The target is a transthyretin/hydroxyisourate hydrolase domain-containing protein from Pseudomonadota.

Target sequence: MKSISSHVLDGVRGSDAIGLRVSAYRLAATGEKSKIVEVQTDRSGRLTIEVDPCDDDSETRYEFVFHSREYFAEHALDGLKSPIHETVIRLDLSEVETCCHVPIIMSPHTYSTWWSSSDR

Starting nanobody (VHH), numbered sequentially rather than by an antibody scheme: EVQLQASGGGLVQPGGSLRLSCAASGITVSSYKMSWYRQAPGKQREVVATISRDGLPLYQDSVEGRFTISRDMAKNTVYLQMNSLKPEDTAVYFCNALRYEGSDPDYWGQGTQVTVSS

This is the structural model for those sequences.
Amino acid sequence: MKSISSHVLDGVRGSDAIGLRVSAYRLAATGEKSKIVEVQTDRSGRLTIEVDPCDDDSETRYEFVFHSREYFAEHALDGLKSPIHETVIRLDLSEVETCCHVPIIMSPHTYSTWWSSSDR
Amino acid sequence: EVQLQASGGGLVQPGGSLRLSCAASGITVSSYKMSWYRQAPGKQREVVATISRDGLPLYQDSVEGRFTISRDMAKNTVYLQMNSLKPEDTAVYFCNALRYEGSDPDYWGQGTQVTVSS
Repeated sequence: MKSISSHVLDGVRGSDAIGLRVSAYRLAATGEKSKIVEVQTDRSGRLTIEVDPCDDDSETRYEFVFHSREYFAEHALDGLKSPIHETVIRLDLSEVETCCHVPIIMSPHTYSTWWSSSDR
Repeated sequence: EVQLQASGGGLVQPGGSLRLSCAASGITVSSYKMSWYRQAPGKQREVVATISRDGLPLYQDSVEGRFTISRDMAKNTVYLQMNSLKPEDTAVYFCNALRYEGSDPDYWGQGTQVTVSS
């Protein structure tokens, strides 16, 4: 098992992004996309998703969909019109031994993400 | 003390229906984002349906069109109506309350088992 964690920050309000829906998918080399799980960020803006790499090959990728527009609509920030509907992060986990932390700070108009091998 | 009491699970045939209830005390359901989660054996707990403070429902793709989340303000209760049940819906179902502001923790109910088998 490999653990993918995130800490999502609301760049408009300067707070943790609480209750943000995130969908996780495995992308096979064939182009087949299969859903792993769907979660929400907790009261600290955090989530953890476990993935099973047992059938992975060198072409396997993982895709994490952060449903940012629906988050801003739920928080009464939908007056900020933006073509950014959702943020998608596609990862190659082949060199990740146990964990990958992928924080994100987001607003309707921009986002920033990065990674580390430890949870922050 | 805050309590979320989930009930209404059971054994049902494929294609059947169940209605889950989450009775809340110590909080008002309209002040929270209320959610139903489920956890199948050996699987990670996943969000199935949510209802926002303003009453907007959202569903996981695998249940959309089959499940309906709702709430009854007079009874301070959240429901999950589950129709056209499939074996893959077999899981323990949990209700959850999440508040965006303040220092309130996440609140979780005890689970109720739903089993769909022929």

All structures and binding effects described here are inferred by computation, not observed in experiments.

The first design makes two mutations in the nanobody's CDR3, Y100L and D104E. Tyr100 rests against the target's His75, and Asp104 only grazes the target's Arg43. With both mutations, the complex is predicted to be more stable than the starting one, and this design becomes the baseline. Leu100 contacts Ile18, Glu74 and His75 on the target, while the binder's Lys33 gains packing against Glu74. Glu104 and its neighbor Ser103 both hydrogen-bond to Arg43 through their backbones. Leucine may fit this spot more snugly than a bulky aromatic ring, though the two mutations share the credit.

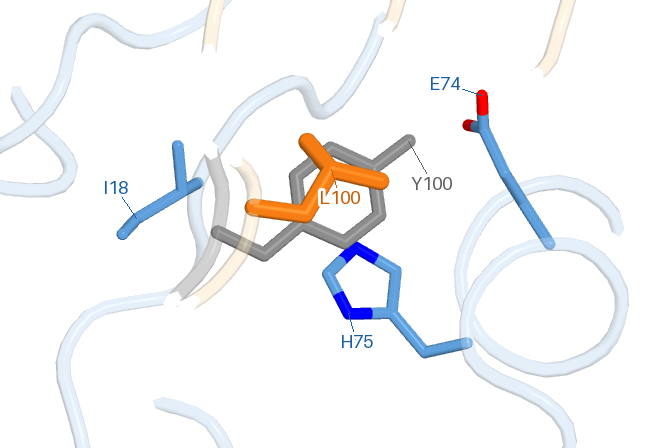
Y100L beside target Ile18, Glu74 and His75, with the old side chain in gray, the new one in orange and target residues in blue. Each close-up shows one of several predicted models, with close polar atoms joined by dashes; only those that persist from model to model count as bonds in the text.

The next design adds R53N in CDR2 and E101Q in CDR3. Arg53 has only a marginal contact with the target's Glu74, as does Glu101 with the target's Arg13. The calculation gives this variant a gain in affinity, and both mutations join the baseline. Asn53 makes no lasting contact, whereas Gln101 settles against Arg13. Neither old residue formed a salt bridge despite the opposite charge nearby, so going neutral may cost little. Which mutation supplies the gain is unresolved.

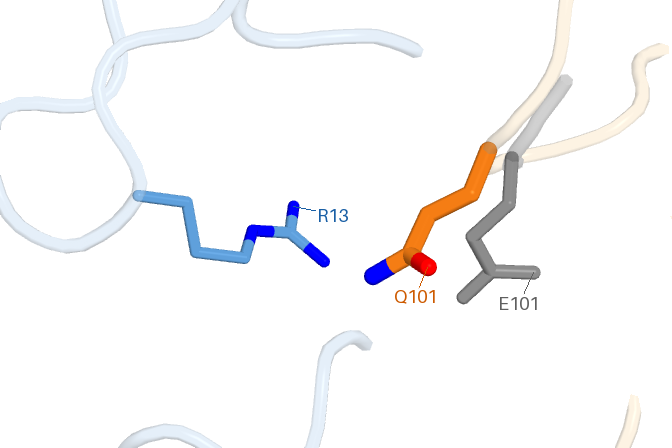
E101Q with target Arg13.

L58A shortens a CDR2 side chain that leans on the target's helical Glu70. This mutation pushes predicted binding upward and is carried into the baseline. Ala58 lies against Arg21, on a target strand. The binder's Ser52 now meets Glu74, and framework Glu46 forms a salt bridge with the target's Lys35, although this brings the binder's Arg38 near the same positive charge. In CDR3, Ser103 and Asp106 lose hydrogen bonds with the target's Arg43. Such scattered changes suggest that the smaller side chain lets the whole nanobody seat itself a little differently.

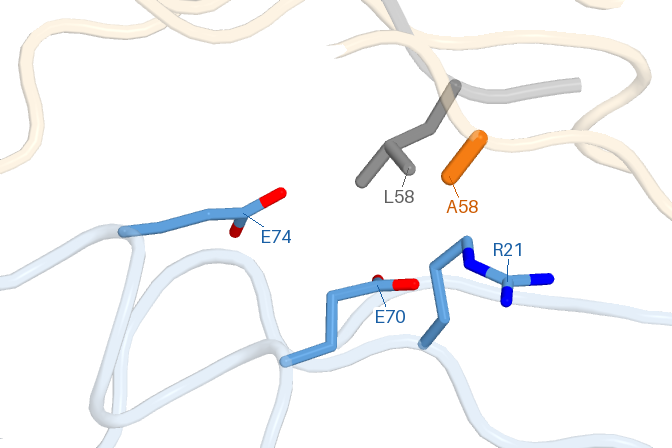
L58A with target Arg21, Glu70 and Glu74.

Framework mutation S35V is tried together with T50K in CDR2. Ser35 hydrogen-bonds to the target's Gln40, and Thr50 sits at the edge of contact with Arg21, Gln40 and Glu74. The modelled result is probably a much worse binder, so the baseline stands. Val35 has no hydroxyl and hardly reaches Gln40. Lys50 forms salt bridges with the target's Glu70 and Glu74 and a hydrogen bond to the Gly19 backbone, but it also presses against the positive Arg21. The binder's Lys33 and Ala58 lose their packing on Glu74 and Arg21, respectively. Crowding, repulsion and the missing serine hydrogen bond could each outweigh the new salt bridges.

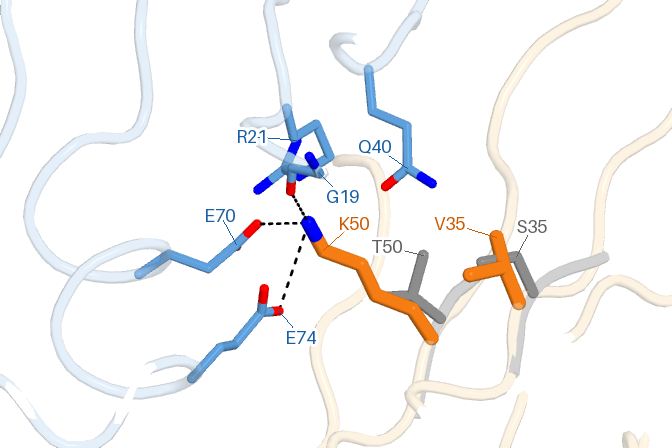
T50K and S35V with target Gly19, Arg21, Gln40, Glu70 and Glu74.

E104D and D106E exchange the lengths of two acidic CDR3 side chains. Glu104 bonds to the target's Arg43 through its backbone, and Asp106 only brushes that residue. Against the target, this form is expected to perform on a par with the baseline, and it is not adopted. Asp104 keeps the backbone bond, and Glu106 remains peripheral. Side-chain length plausibly matters little to a main-chain contact, which also hints that Y100L contributed more than D104E to the first design.

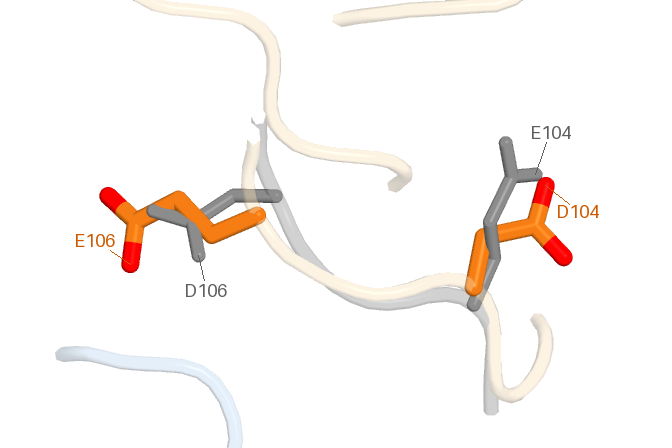
E104D and D106E, with no target residue close enough to be drawn.

Another CDR3 design combines L100I and P105V. Leu100 lies across the target's Glu74 and His75, while Pro105 is barely in contact with Arg43. Carrying this pair, the modelled complex appears less stable than the baseline, and the pair is dropped. Ile100 keeps His75 but loses Glu74, and Val105 stays at the margin. Isoleucine branches closer to the backbone than leucine and may fit the helix less well, though removing the proline could also loosen the loop.

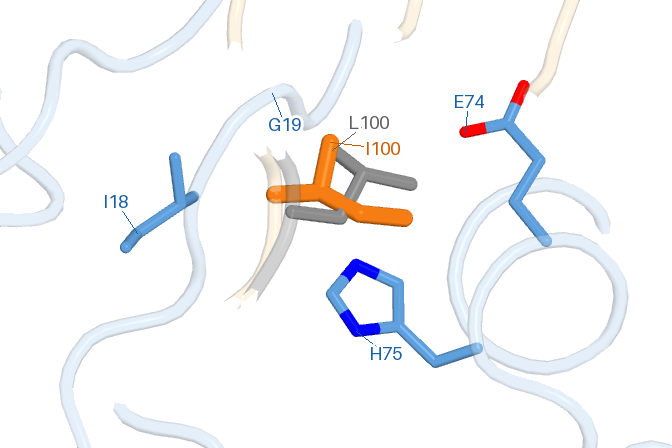
L100I with target Ile18, Gly19, Glu74 and His75.

A58D puts a negative charge where the binder's alanine meets the target's Arg21. The prediction is a large loss in affinity, and Ala58 stays. Asp58 does form a salt bridge with Arg21, but it also lies close to the target's negative Glu70. The contacts that arrived with alanine, Glu46 with target Lys35 and Ser52 with target Glu74, disappear, while the earlier hydrogen bonds from Ser103 and Asp106 to Arg43 return. The larger side chain seems to undo the seating that alanine allowed, with charge repulsion as a likely extra cost.

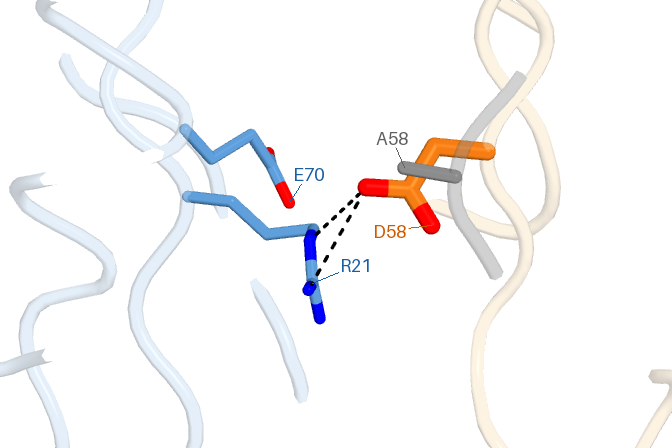
A58D with target Arg21 and Glu70.

A58L restores the original leucine, this time alongside D106N in CDR3. Ala58 contacts the target's Arg21, and Asp106 only skims Arg43. Together these mutations send computed binding sharply downward, and neither is kept. Leu58 returns to Glu70, and Asn106 is still marginal. The binder loses three hydrogen bonds: Tyr59 backbone to target Arg21, Asp61 to target Tyr25, and Arg99 backbone to target Arg43. This agrees with a need for a small residue at 58, although removing the charge at 106 may contribute.

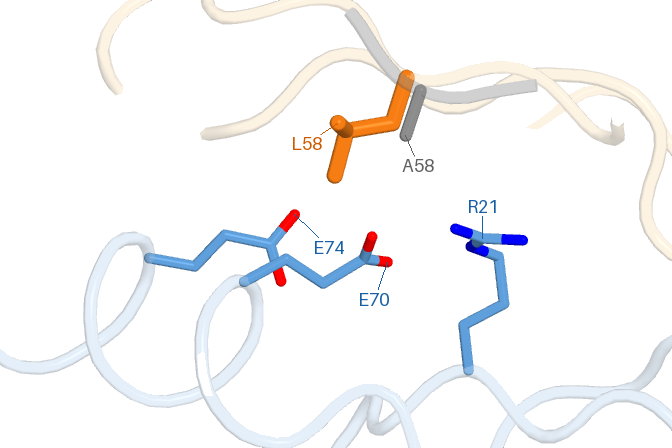
A58L with target Arg21, Glu70 and Glu74.

A58T, made alone, replaces the methyl group facing the target's Arg21 with a modestly larger, uncharged side chain. The model points to a worse binder, leaving the baseline unchanged. Like leucine, Thr58 rests on the target's Glu70, and as with aspartate, the binder's Glu46 and Ser52 lose their contacts with Lys35 and Glu74. Leucine, aspartate and threonine differ in chemistry but are all bigger than alanine, so size is the simplest shared explanation.

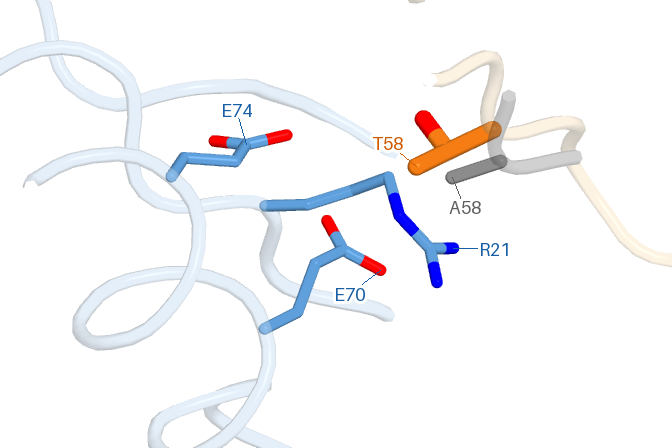
A58T with target Arg21, Glu70 and Glu74.

T50L enlarges the CDR2 threonine that lightly touches the target's Arg21, Gln40 and Glu74. This form is predicted to perform far worse than the baseline and is set aside. Leu50 gains packing against Gln40, but Arg21 loses both its contact with the binder's Ala58 and its hydrogen bond with the Tyr59 backbone. Lysine at 50 also came with the loss of the Ala58 contact, so a long side chain here probably wedges CDR2 away from the target.

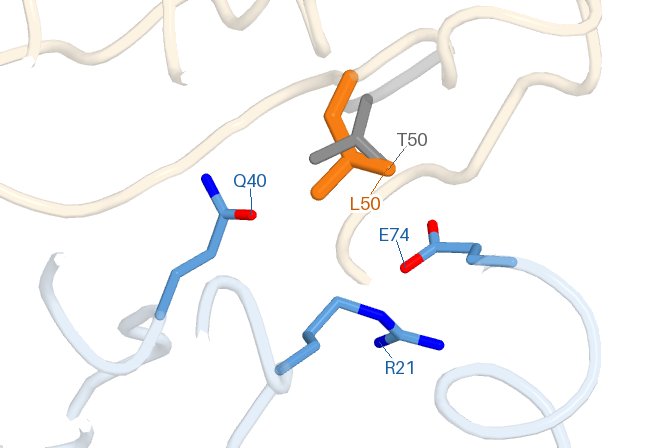
T50L with target Arg21, Gln40 and Glu74.

S103K introduces a positive charge at a CDR3 position that now only grazes the target's Arg43. The computed complex appears about as stable as the baseline, which keeps its serine. Lys103 makes no more contact than Ser103 did. Its flexible side chain can presumably stay in solvent, clear of the arginine's charge.

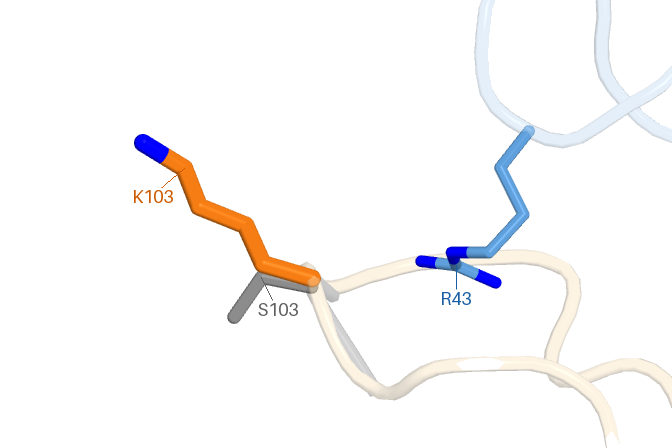
S103K with target Arg43.

S52G in CDR2 is paired with L100E in CDR3. Both original residues lie against the target's Glu74, and Leu100 also covers His75. This variant shows a large drop in predicted affinity and is discarded. Neither Gly52 nor Glu100 holds a stable contact with the target. Glycine has no side chain to offer, and a glutamate is probably unwelcome beside Glu74, so the design gives up two holds on the same helix at once.

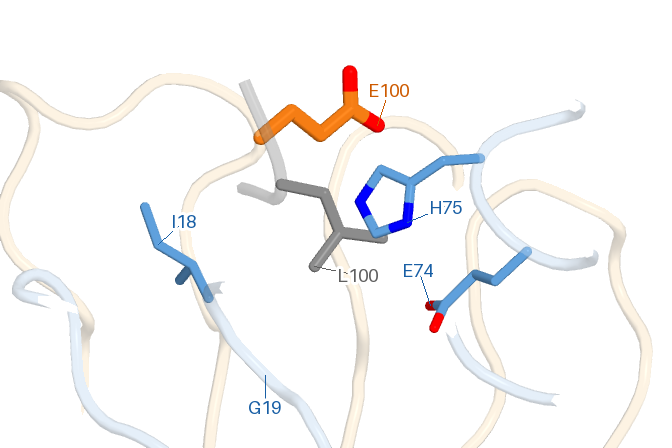
L100E with target Ile18, Gly19, Glu74 and His75.

L98F and Q101L both change CDR3. Leu98 sits against the target's Ile18 and Arg43, while Gln101, in the current baseline, makes only glancing contacts with Arg13, Arg43 and His75. The pair moves expected binding downward and is not carried forward. Phe98 keeps the leucine's partners and adds the target's Gly19 and Asp42, whereas Leu101 has no consistent partner. The contacts do not clearly explain the decline. The ring may be too bulky, or leucine may be poorly suited to the polar surroundings of 101.

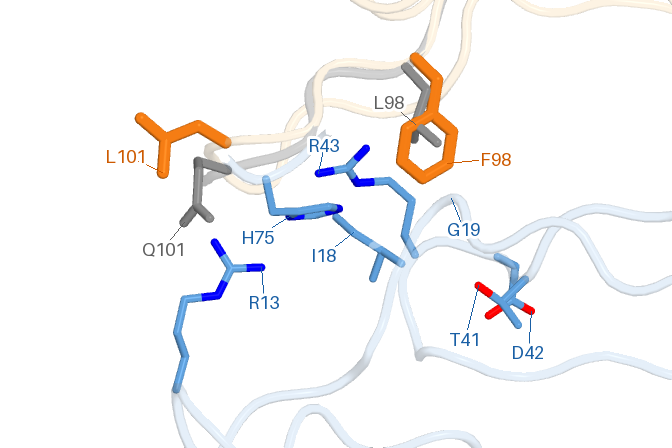
L98F and Q101L with target Arg13, Ile18, Gly19, Thr41, Asp42, Arg43 and His75.

L100R and G102D bring two charges into CDR3. Leu100 covers the target's Glu74 and His75, and the Gly102 backbone hydrogen-bonds to Arg43. By prediction this is a much worse binder, and the baseline is retained. Arg100 packs against and hydrogen-bonds to His75, but it loses Glu74 and approaches the target's positive Arg13. Asp102 falls out of contact, and the binder's Arg99 and Glu104 also lose their backbone bonds to Arg43. Glycine permits backbone shapes that other residues resist, so replacing it may distort the loop, on top of any repulsion at 100.

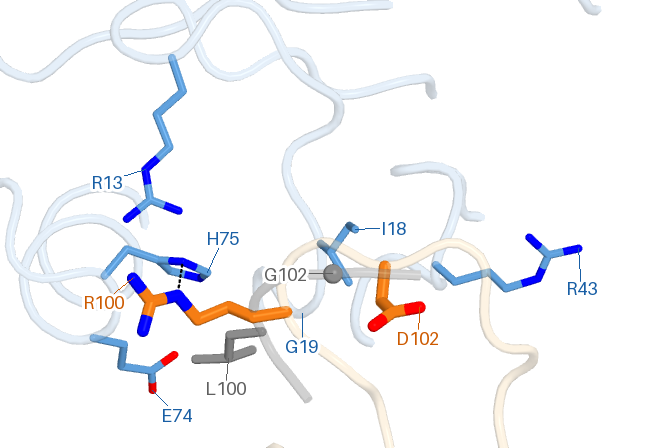
L100R and G102D with target Arg13, Ile18, Gly19, Arg43, Glu74 and His75.

G102D is next combined with E104Y, so both mutations replace residues whose backbones bond to the target's Arg43. In the model this form performs worse than the baseline, and it is not kept. Asp102 only brushes the target's Ile18, Tyr104 only brushes Arg43, and the backbone bond from the binder's Arg99 is lost again. Both designs containing Asp102 lose the same set of bonds, which supports a structural role for the glycine, although G102D is never tested alone.

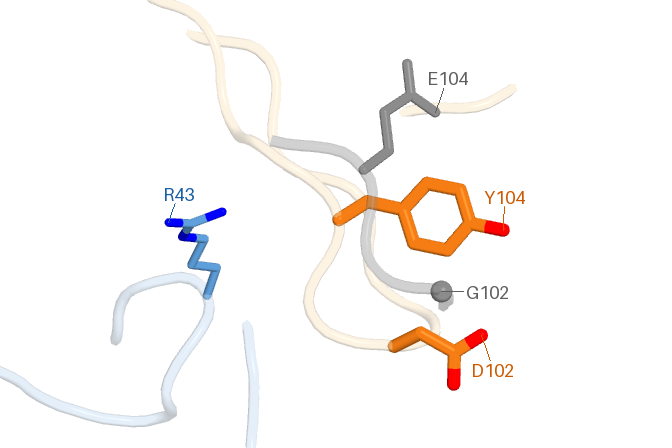
G102D and E104Y with target Arg43.

T50Q and L100T change CDR2 and CDR3 together. Thr50 lies just within reach of the target's Arg21, Gln40 and Glu74, and Leu100 rests on Glu74 and His75. With these mutations, the complex is predicted to be far less stable than the baseline, and both are dropped. No reliable bound arrangement emerges, so new contacts cannot be assigned. The outcome is consistent with the other long side chains tried at 50 and with the other replacements of Leu100, but it cannot be pinned on either mutation.

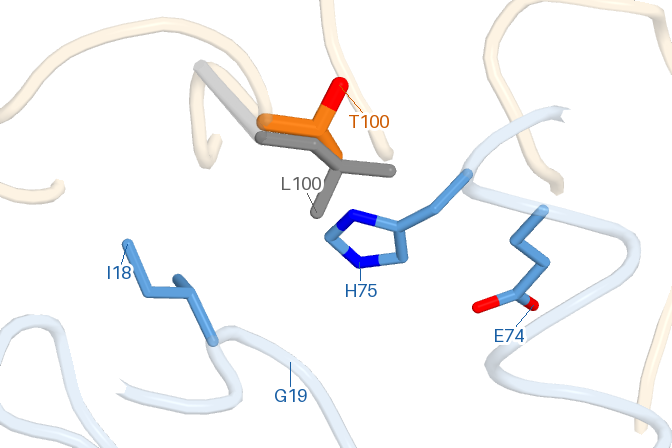
L100T, with the variant laid onto the earlier design's pose, beside target Ile18, Gly19, Glu74 and His75.

L100V is tried with P105E. Leu100 spans the target's Glu74 and His75, and Pro105 sits at the fringe of Arg43. The computed effect is a loss in affinity, so the baseline holds. Val100 touches the target's Ile18 and His75 but misses Glu74, and Glu105 finds no regular partner. The binder's Lys33 loses its packing on Glu74, while Arg99 and Gly102 lose their backbone bonds to Arg43. As with the L100I and P105V pair, either the early-branching side chain or the missing proline could be responsible.

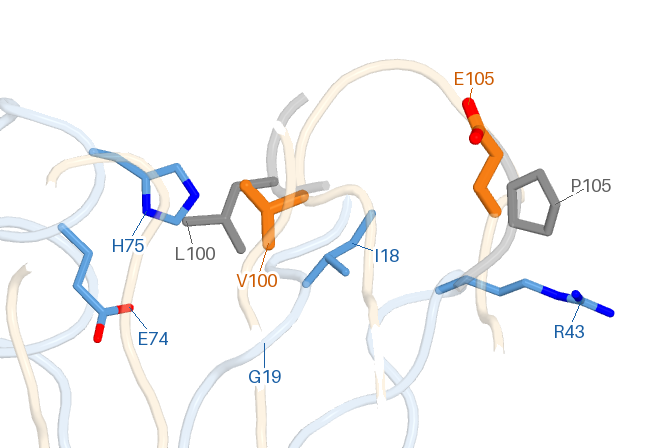
L100V and P105E with target Ile18, Gly19, Arg43, Glu74 and His75.

The best design overall is the baseline established by L58A, which carries R53N, L58A, Y100L, E101Q and D104E. It is predicted to bind far better than the starting nanobody, and its interface is modelled with confidence.

Final sequence: EVQLQASGGGLVQPGGSLRLSCAASGITVSSYKMSWYRQAPGKQREVVATISNDGLPAYQDSVEGRFTISRDMAKNTVYLQMNSLKPEDTAVYFCNALRLQGSEPDYWGQGTQVTVSS

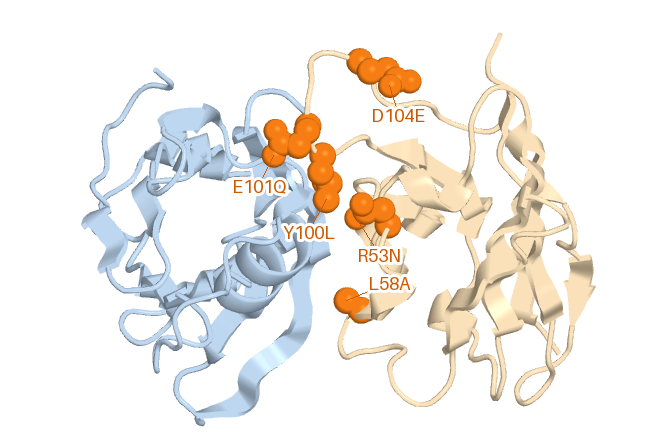
The whole final complex, with the target in pale blue, the binder in pale orange and the side chains that differ from the start as orange spheres.

The predictions favor a binder that meets this target's strands with its framework and CDR1. Lys33, Ser35 and Tyr37 supply hydrogen bonds to the target's Gln40, and Lys33 also bonds to the Gly19 backbone and forms a salt bridge with Glu74. Val47 pairs backbone to backbone with the target's Glu38 and packs along that strand, while Gln44 bonds to the backbone of Thr48 and Glu50. Glu46 and Gln60 engage the target's Lys35, and Asp61 bonds to Tyr25. Of these binder residues only Ser35 was mutated, so their importance is inferred mostly from the structure.

In CDR2, the predictions favor compact side chains: alanine at 58, threonine at 50 and, less certainly, serine at 52. These appear to let Ala58 and the Tyr59 backbone reach the target's Arg21 while Ser52 meets Glu74. In CDR3, they favor leucine at 98 against the target's Ile18 and Arg43, and leucine at 100 against Glu74 and His75. Glycine at 102, and possibly proline at 105, seem to shape a loop that holds Arg43 through the backbones of residues 99, 102 and 104. These CDR3 preferences all come from paired mutations. Position 103 tolerates lysine, and 104 and 106 tolerate an exchange of acids.

The changes to avoid are added bulk at 50 or 58, charged or early-branching side chains at 100, and replacement of Gly102. Charges placed near the target's Arg21 and Glu70 deserve particular caution, because a salt bridge to one can bring repulsion from the other, and both designs that made such a bridge are predicted to bind far worse.